Interviewer: An exposed protein strand offers backbone groups that can hydrogen-bond to water as readily as to a partner, and here they lie among both oily and charged side chains. How does a binder suit such a mixed surface? The target is an OmpA-like domain-containing protein from Aliarcobacter cryaerophilus, and the binder is a nanobody.

The target sequence is: MPMDNVFAIGKADANQTGKDWLRVLANSLKNKNYKEIKVERHTDNIPINTSSYPSNWELSSARASSAVRFLIENGMDINKIAALGYAETKPLVDNNSDTNRAKNRRVEIIIVGNTDINK

The starting nanobody is: QVQLVESGGGLVQAGGSLRLSCAASGFTVSNYDMRWYRQAPGKEREWVAAIIREGGSTYYADSVKGRFTISRDNAKNTVYLQMNSLKPEDTAVYYCNVRLPIMPGVYLKYWGQGTQVTVSA

Predicted complex (target, then binder):
Amino acid sequence: MPMDNVFAIGKADANQTGKDWLRVLANSLKNKNYKEIKVERHTDNIPINTSSYPSNWELSSARASSAVRFLIENGMDINKIAALGYAETKPLVDNNSDTNRAKNRRVEIIIVGNTDINK
Amino acid sequence: QVQLVESGGGLVQAGGSLRLSCAASGFTVSNYDMRWYRQAPGKEREWVAAIIREGGSTYYADSVKGRFTISRDNAKNTVYLQMNSLKPEDTAVYYCNVRLPIMPGVYLKYWGQGTQVTVSA
């Protein structure tokens, strides 16, 4: 049985389990030489339309932003972090079952190592 | 600490071949899906190939099917991309990538620094 996700249904703020994991992540990275951190939030293809979140764009963007703010509060460098909401546009698996839709409802935290990337 | 280091890029004439390597540390490559991506100047990064954990099934973008082969050497903890019949449109920085599941619904994605492939006409 899968564990609870990072966010409660219909809410942008991380639940306690999500906060605990984000705090552990921030602590593990604050002394590391990274170039940037990106927090990507993805939804399944089920439409949402609430007063707070008219679409999966608003929901995914708000959840990504909430996670970024929490990581900054826990020591991540504000100049090296970004929030991205993708709604349902980047599924990990086809949205053809409840199991697969659950896999698409996810957060991906992108860690880009400090490299000498020519511009 | 997780690290991915790509190598094997270079300048090659159209029709030629190159083999890219992605040396991994901090995790065992056979336990996770491993992927190659590429990014040409001024374009978005695009997926190229994947090798799935366990049985090692492989998948390719249509633009490279039949020309590129992804493989892994578990003893060296390394993933390879064999690129044959190279075309100028294959010119890009090539990156390997791993997505590590941390808990249900949470992943960490690591990228290497990339290796440049330039295919001259």

Designer: Every verdict on binding is a prediction drawn from a modelled interface, so structures and outcomes alike are computed, not measured. Numbering runs sequentially along each chain, without an antibody scheme.

At the start, the binder's CDR3 loop lies along a target strand, its Gly105, Tyr107 and Lys109 making backbone hydrogen bonds with target Val107, Ile109 and Ile111. Binder Ile102 and Met103 rest on target Trp21, in a helix, while binder Leu108 meets target Leu25, Ile109 and Ile111.

Interviewer: The first trial changes Gly105 to Trp and Tyr107 to Val in CDR3. What happens?

Designer: The modelled interface deteriorates. Both positions keep their backbone bonds, and the tryptophan reaches target Met1, Met3 and Val6, but the valine loses tyrosine's packing against target Leu92, Arg106 and Glu108. Binder Arg99 gains a salt bridge to target Glu108, yet the added contacts apparently do not compensate.

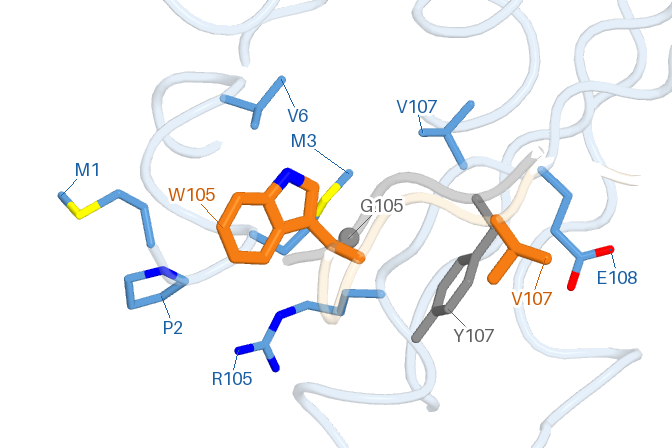
Gly105 to Trp and Tyr107 to Val, with old side chains gray, new ones orange, and target residues including Met1, Met3, Val6 and Glu108 blue. Each close-up shows one of several predicted models, with close polar atoms joined by dashes; the description keeps to bonds found in a majority of the models.

Interviewer: What about Gly105 to Ile with Leu108 to His?

Designer: That is expected to hurt badly. The binder cannot be placed reliably, so its new contacts are unknown. Polar histidine may suit leucine's oily patch poorly, and branched isoleucine may restrict the backbone where glycine bonds to target Val107.

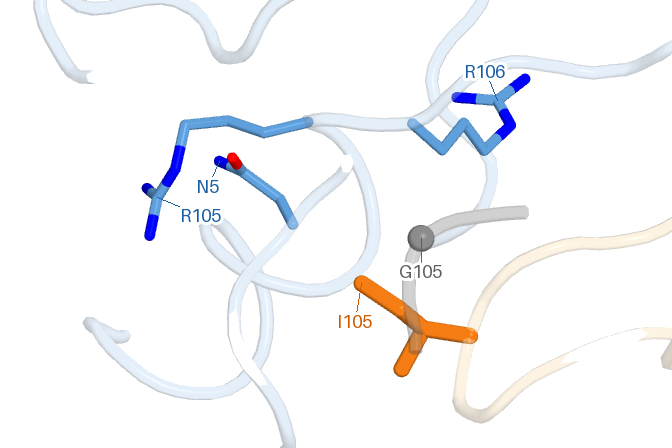
Gly105 to Ile, overlaid on the earlier pose beside target Asn5, Arg105 and Arg106.

Interviewer: And Glu54 to Gly in CDR2, with Lys109 to Asn in CDR3?

Designer: The modelled interface improves, and both mutations are carried forward. Asparagine gives up lysine's salt bridge to target Glu108 but preserves the backbone bonds and the packing on target Ile110. Binder Arg99 now pairs with that glutamate, though it also sits near the like charge of target Arg106. Position 54 has no lasting contact either way, and neither mutation can be credited alone.

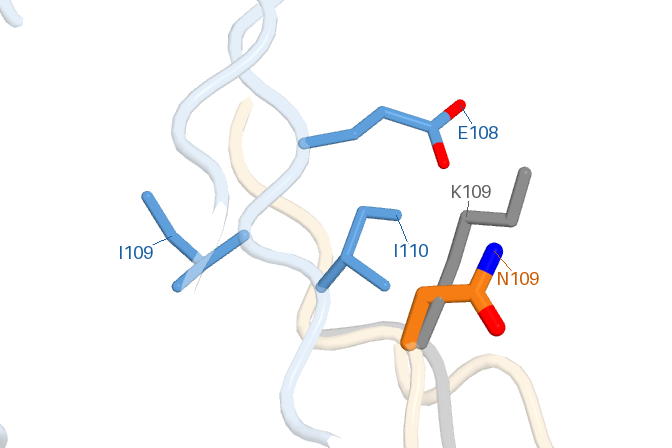
Lys109 to Asn beside target Glu108, Ile109 and Ile110.

Interviewer: How do Asp33 to Asn in CDR1 and Ser57 to Arg in CDR2 fare?

Designer: The modelled interface deteriorates sharply. Neither original residue steadily touches the target, whereas the asparagine hydrogen-bonds to the backbone of target Pro91 and the arginine lies against target Asp94. The binder sits differently, however, so these contacts probably come at the expense of a better arrangement.

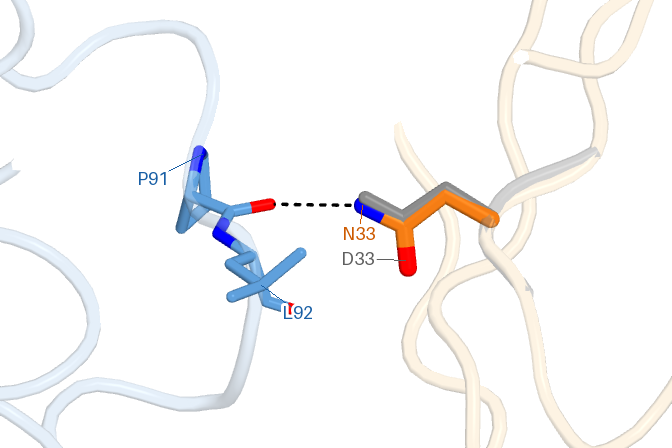
Asp33 to Asn near target Pro91 and Leu92, with the old binder overlaid on the new pose.

Interviewer: Suppose we change Gly105 to Pro and Leu108 to Met.

Designer: The pair is expected to hurt greatly, and no dependable pose emerges. Proline lacks a backbone amide hydrogen and could disturb pairing with target Val107. Methionine is oily but more flexible than leucine, which in the best design so far nestles among target Trp21, Leu25, Ile109 and Ile111.

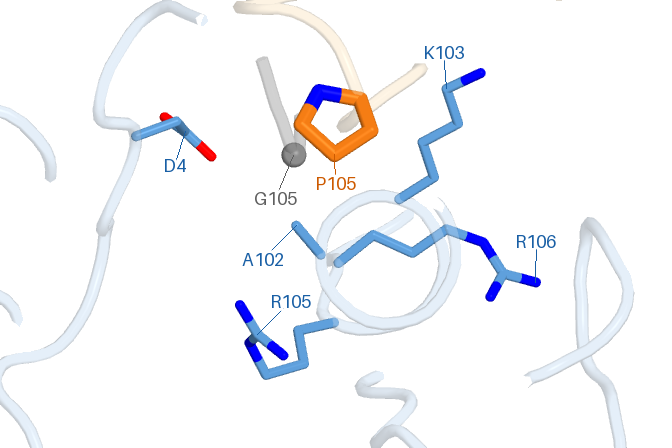
Gly105 to Pro, overlaid on the earlier pose near target Asp4, Arg105 and Arg106.

Interviewer: What follows from Ile102 to Thr and Asn109 to Asp, both in CDR3?

Designer: A large predicted deterioration, with the binder's placement uncertain. Threonine offers less nonpolar surface than isoleucine for target Trp21. Aspartate would put a negative charge on the paired strand near target Glu108, so repulsion is plausible too.

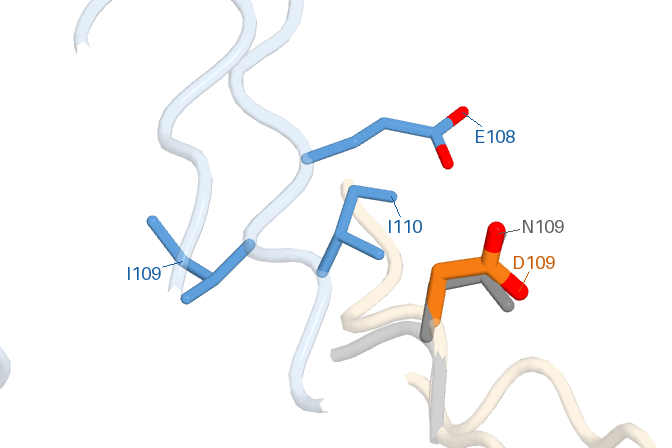
Asn109 to Asp, overlaid on the earlier pose beside target Glu108, Ile109 and Ile110.

Interviewer: Take the neighbouring mutations Gly105 to Asn and Val106 to Ile.

Designer: These are expected to hurt. Asparagine retains the strand bond, adds hydrogen bonds to the backbone of target Ala102 and Arg105, and touches target Arg106. But position 106 leaves target Trp21 and Val107 for Val6, binder Ile102 and Leu108 also lose that tryptophan, and binder Val2 loses a backbone hydrogen bond to target Asn114. Uncovering the aromatic ring may outweigh the polar gains.

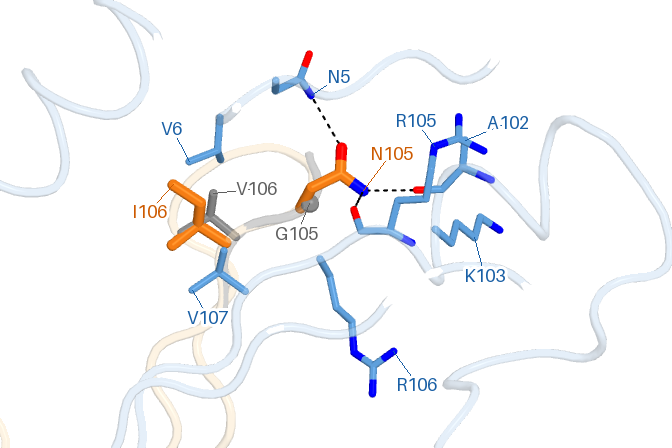
Gly105 to Asn and Val106 to Ile near target Val6, Ala102, Arg105 and Arg106.

Interviewer: What of Gly105 to Leu with Leu108 to Ile?

Designer: The modelled interface deteriorates severely. The pose changes, with the new leucine contacting target Met1, Met3, Trp21 and Val107 and its backbone bonding to target Ile109 instead of Val107. Position 108 retains only target Ile111 from its hydrophobic patch. This suggests that the paired strands slip out of register.

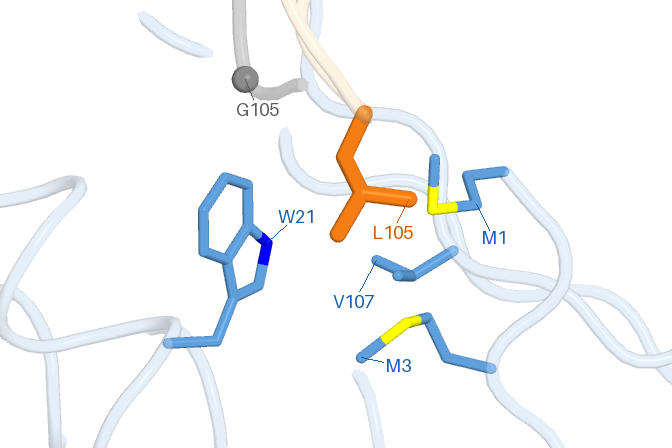
Gly105 to Leu near target Met1, Met3, Trp21 and Val107, with the old binder overlaid on the new pose.

Interviewer: And Gly105 to Gln with Leu108 to Trp?

Designer: They are expected to hurt a great deal. There is no trustworthy structure to inspect, but tryptophan may be too bulky for leucine's place between the target's helix and strand, and glutamine needs room that glycine does not.

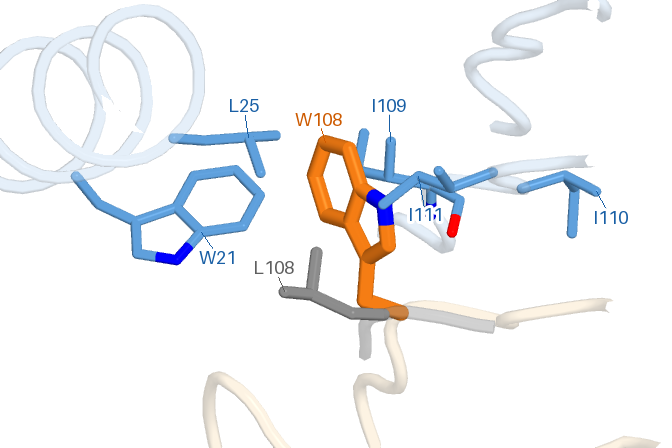
Leu108 to Trp, overlaid on the earlier pose near target Trp21, Leu25, Ile109 and Ile111.

Interviewer: How does CDR3 respond to Pro104 to Ser and Tyr107 to Lys?

Designer: The modelled interface deteriorates greatly, leaving no reliable pose. The proline has no steady contact in the best design so far, but it may shape the loop. Lysine replaces a ring lying against target Leu92, Arg106 and Glu108 with a charge that the arginine could repel.

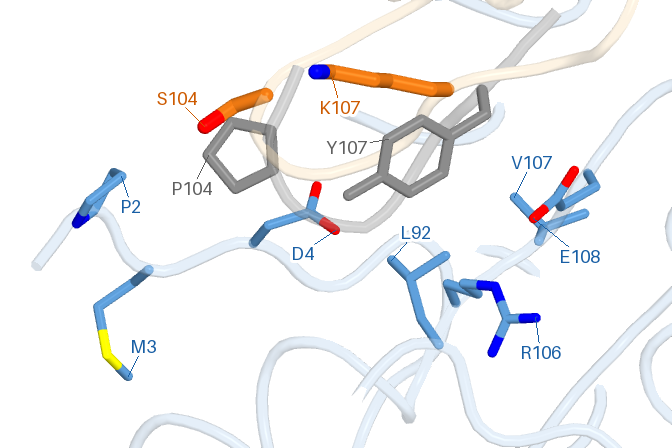
Pro104 to Ser and Tyr107 to Lys, overlaid on the earlier pose near target Pro2, Leu92, Arg106 and Glu108.

Interviewer: Next come Ile102 to His and Leu108 to Tyr.

Designer: Together they are expected to hurt severely. Both original side chains touch target Trp21, and their replacements are larger, more polar rings. They may fit that oily surface poorly, though the placement is too uncertain to tell.

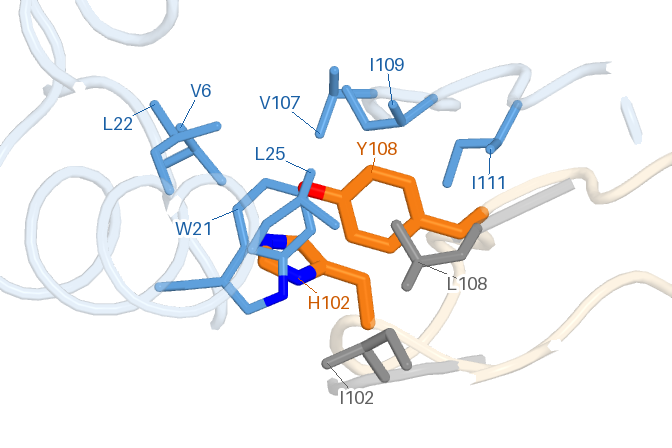
Ile102 to His and Leu108 to Tyr, overlaid on the earlier pose near target Trp21, Leu25 and Ile109.

Interviewer: What happens with Ile102 to Pro and Tyr107 to Val?

Designer: This is expected to help, and it becomes the best design so far. Proline keeps the contact with target Trp21 and may stiffen the loop. Valine, which favors strands, loses target Leu92 and Arg106 but holds the backbone bonds and the packing on target Glu108. Binder Asn109 now touches and hydrogen-bonds to that glutamate, binder Met103 reaches target Asn5, and binder Arg99 is no longer close to target Arg106. The same valine appears in the unfavorable first trial, so the accompanying residues seem to matter.

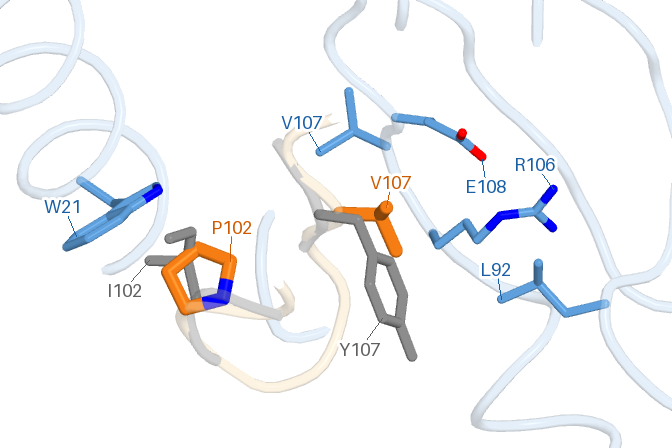
Ile102 to Pro and Tyr107 to Val near target Trp21, Leu92, Arg106 and Glu108.

Interviewer: On that background, what about Gly105 to Met and Val106 to Ile?

Designer: The modelled interface deteriorates sharply. Methionine keeps glycine's backbone bond and adds packing on target Asp4, Asn5, Ala102 and Arg105, while isoleucine retains target Trp21 and adds Val6. These contacts do not explain the loss, although loop strain is possible.

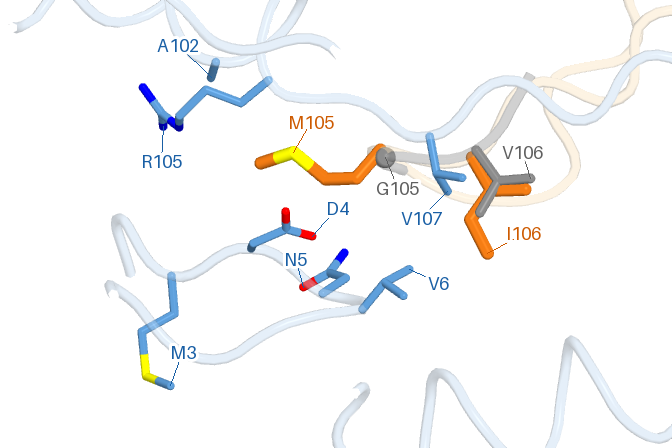
Gly105 to Met and Val106 to Ile near target Asp4, Asn5, Val6, Ala102 and Arg105.

Interviewer: And Ile52 to Lys in CDR2, with Arg99 to Lys in CDR3?

Designer: The modelled interface improves, so both are kept. Lysine at 99 makes the same salt bridge to target Glu108 as arginine, and position 52 has no stable contact before or after. The contacts leave the gain unexplained.

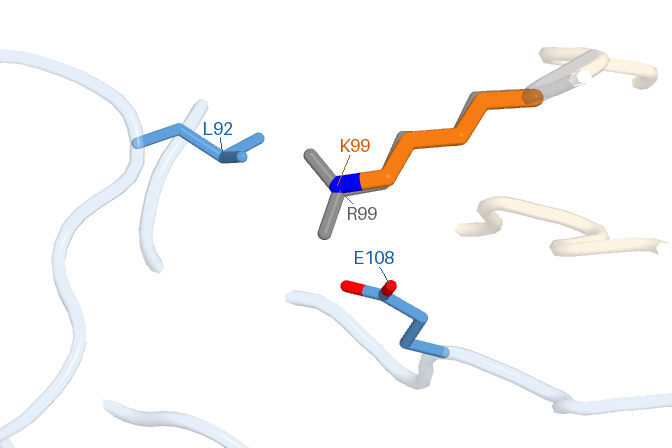
Arg99 to Lys beside target Leu92 and Glu108.

Interviewer: What do Ser30 to Arg in CDR1 and Ser57 to Arg in CDR2 do?

Designer: The prediction is essentially unchanged, and neither is kept. Neither position engages the target before or after, although binder framework residue Gln113 gains a hydrogen bond to target Thr115. Arginine at 57 thus seems tolerable here, without the mutation at 33.

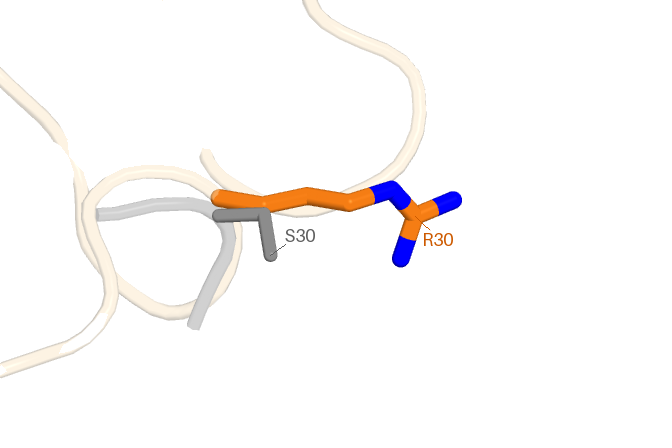
Ser30 to Arg, with no target residue near enough to draw.

Interviewer: Consider Val107 to Thr and Tyr110 to His in the binder's CDR3.

Designer: They are expected to hurt badly. Threonine preserves the backbone bonds and packing on target Glu108, and histidine, like tyrosine, rests on target Ile111, so the contacts offer no explanation. Perhaps burying these more polar side chains costs more.

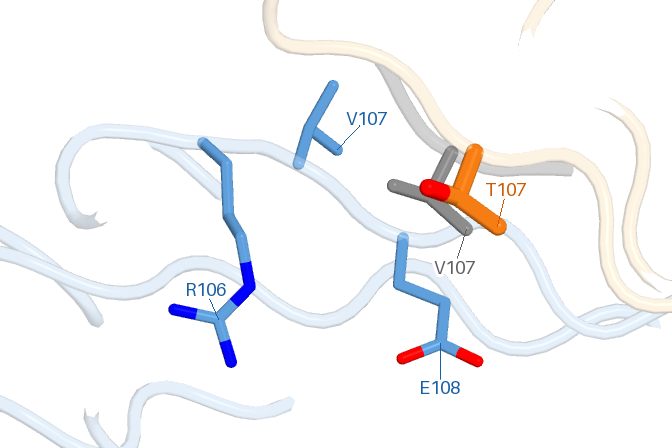
Binder Val107 to Thr beside target Arg106, Val107 and Glu108.

Interviewer: How about Ser30 to Arg with Asn31 to Arg, both in CDR1?

Designer: The modelled interface holds about level, and the best design so far stands. Old and new residues alike make no lasting contact, so the added charges apparently find no partner.

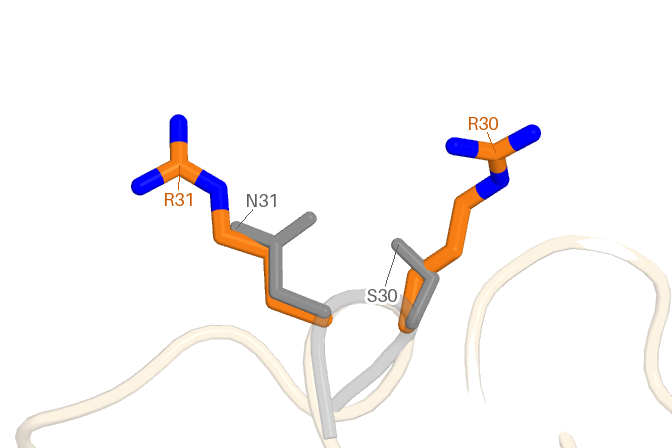
Ser30 to Arg and Asn31 to Arg, with no target residue near enough to draw.

Interviewer: And Tyr32 to Asn in CDR1, with Arg53 to Ser in CDR2?

Designer: Little difference is expected, and they are not carried forward. Neither position steadily touches the target in either form. Binder Pro104 gains contact with target Asn5, without evident benefit.

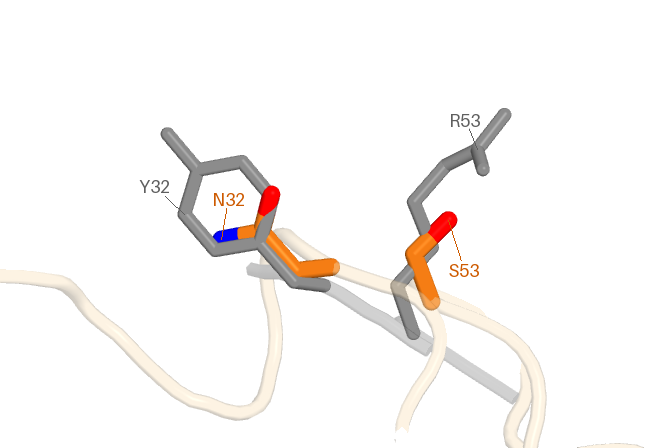
Tyr32 to Asn and Arg53 to Ser, with no target residue near enough to draw.

Interviewer: Which design is best overall?

Designer: The one combining Ile52 to Lys, Glu54 to Gly, Arg99 to Lys, Ile102 to Pro, Tyr107 to Val and Lys109 to Asn. Its interface is confidently modelled and improves greatly on the start.

Its sequence is: QVQLVESGGGLVQAGGSLRLSCAASGFTVSNYDMRWYRQAPGKEREWVAAIKRGGGSTYYADSVKGRFTISRDNAKNTVYLQMNSLKPEDTAVYYCNVKLPPMPGVVLNYWGQGTQVTVSA

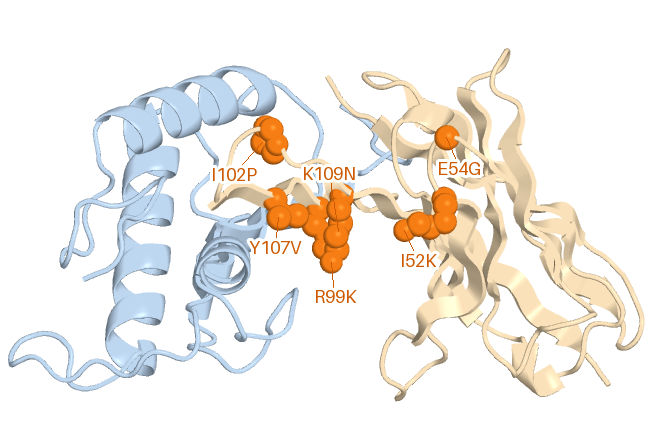
The whole final complex, with the target pale blue, the binder pale orange, and side chains that differ from the start as orange spheres.

Interviewer: So what does this target want from a binder?

Designer: The predictions favor strand pairing supported by hydrophobic packing. Binder Gly105, Val107, Asn109 and framework Trp111 make backbone bonds along the target from Val107 to Gly113. Nonpolar binder residues Pro102, Met103, Val106 and Leu108 gather around target Trp21, with the leucine also reaching target Leu25 and Ile109, while binder Tyr110 covers target Ile111. Around target Glu108, the favored binder has a positive residue at 99, a compact nonpolar one at 107 and a neutral hydrogen-bonding one at 109.

The predictions disfavor replacing binder Gly105 or Leu108, making 102 or 107 polar, and placing aspartate at 109 or histidine at 110. Because the mutations come in pairs, these are inferences about individual positions. Extra arginines in CDR1 bring no predicted gain, and added contacts appear to count for little if they disturb the strand pairing or uncover target Trp21.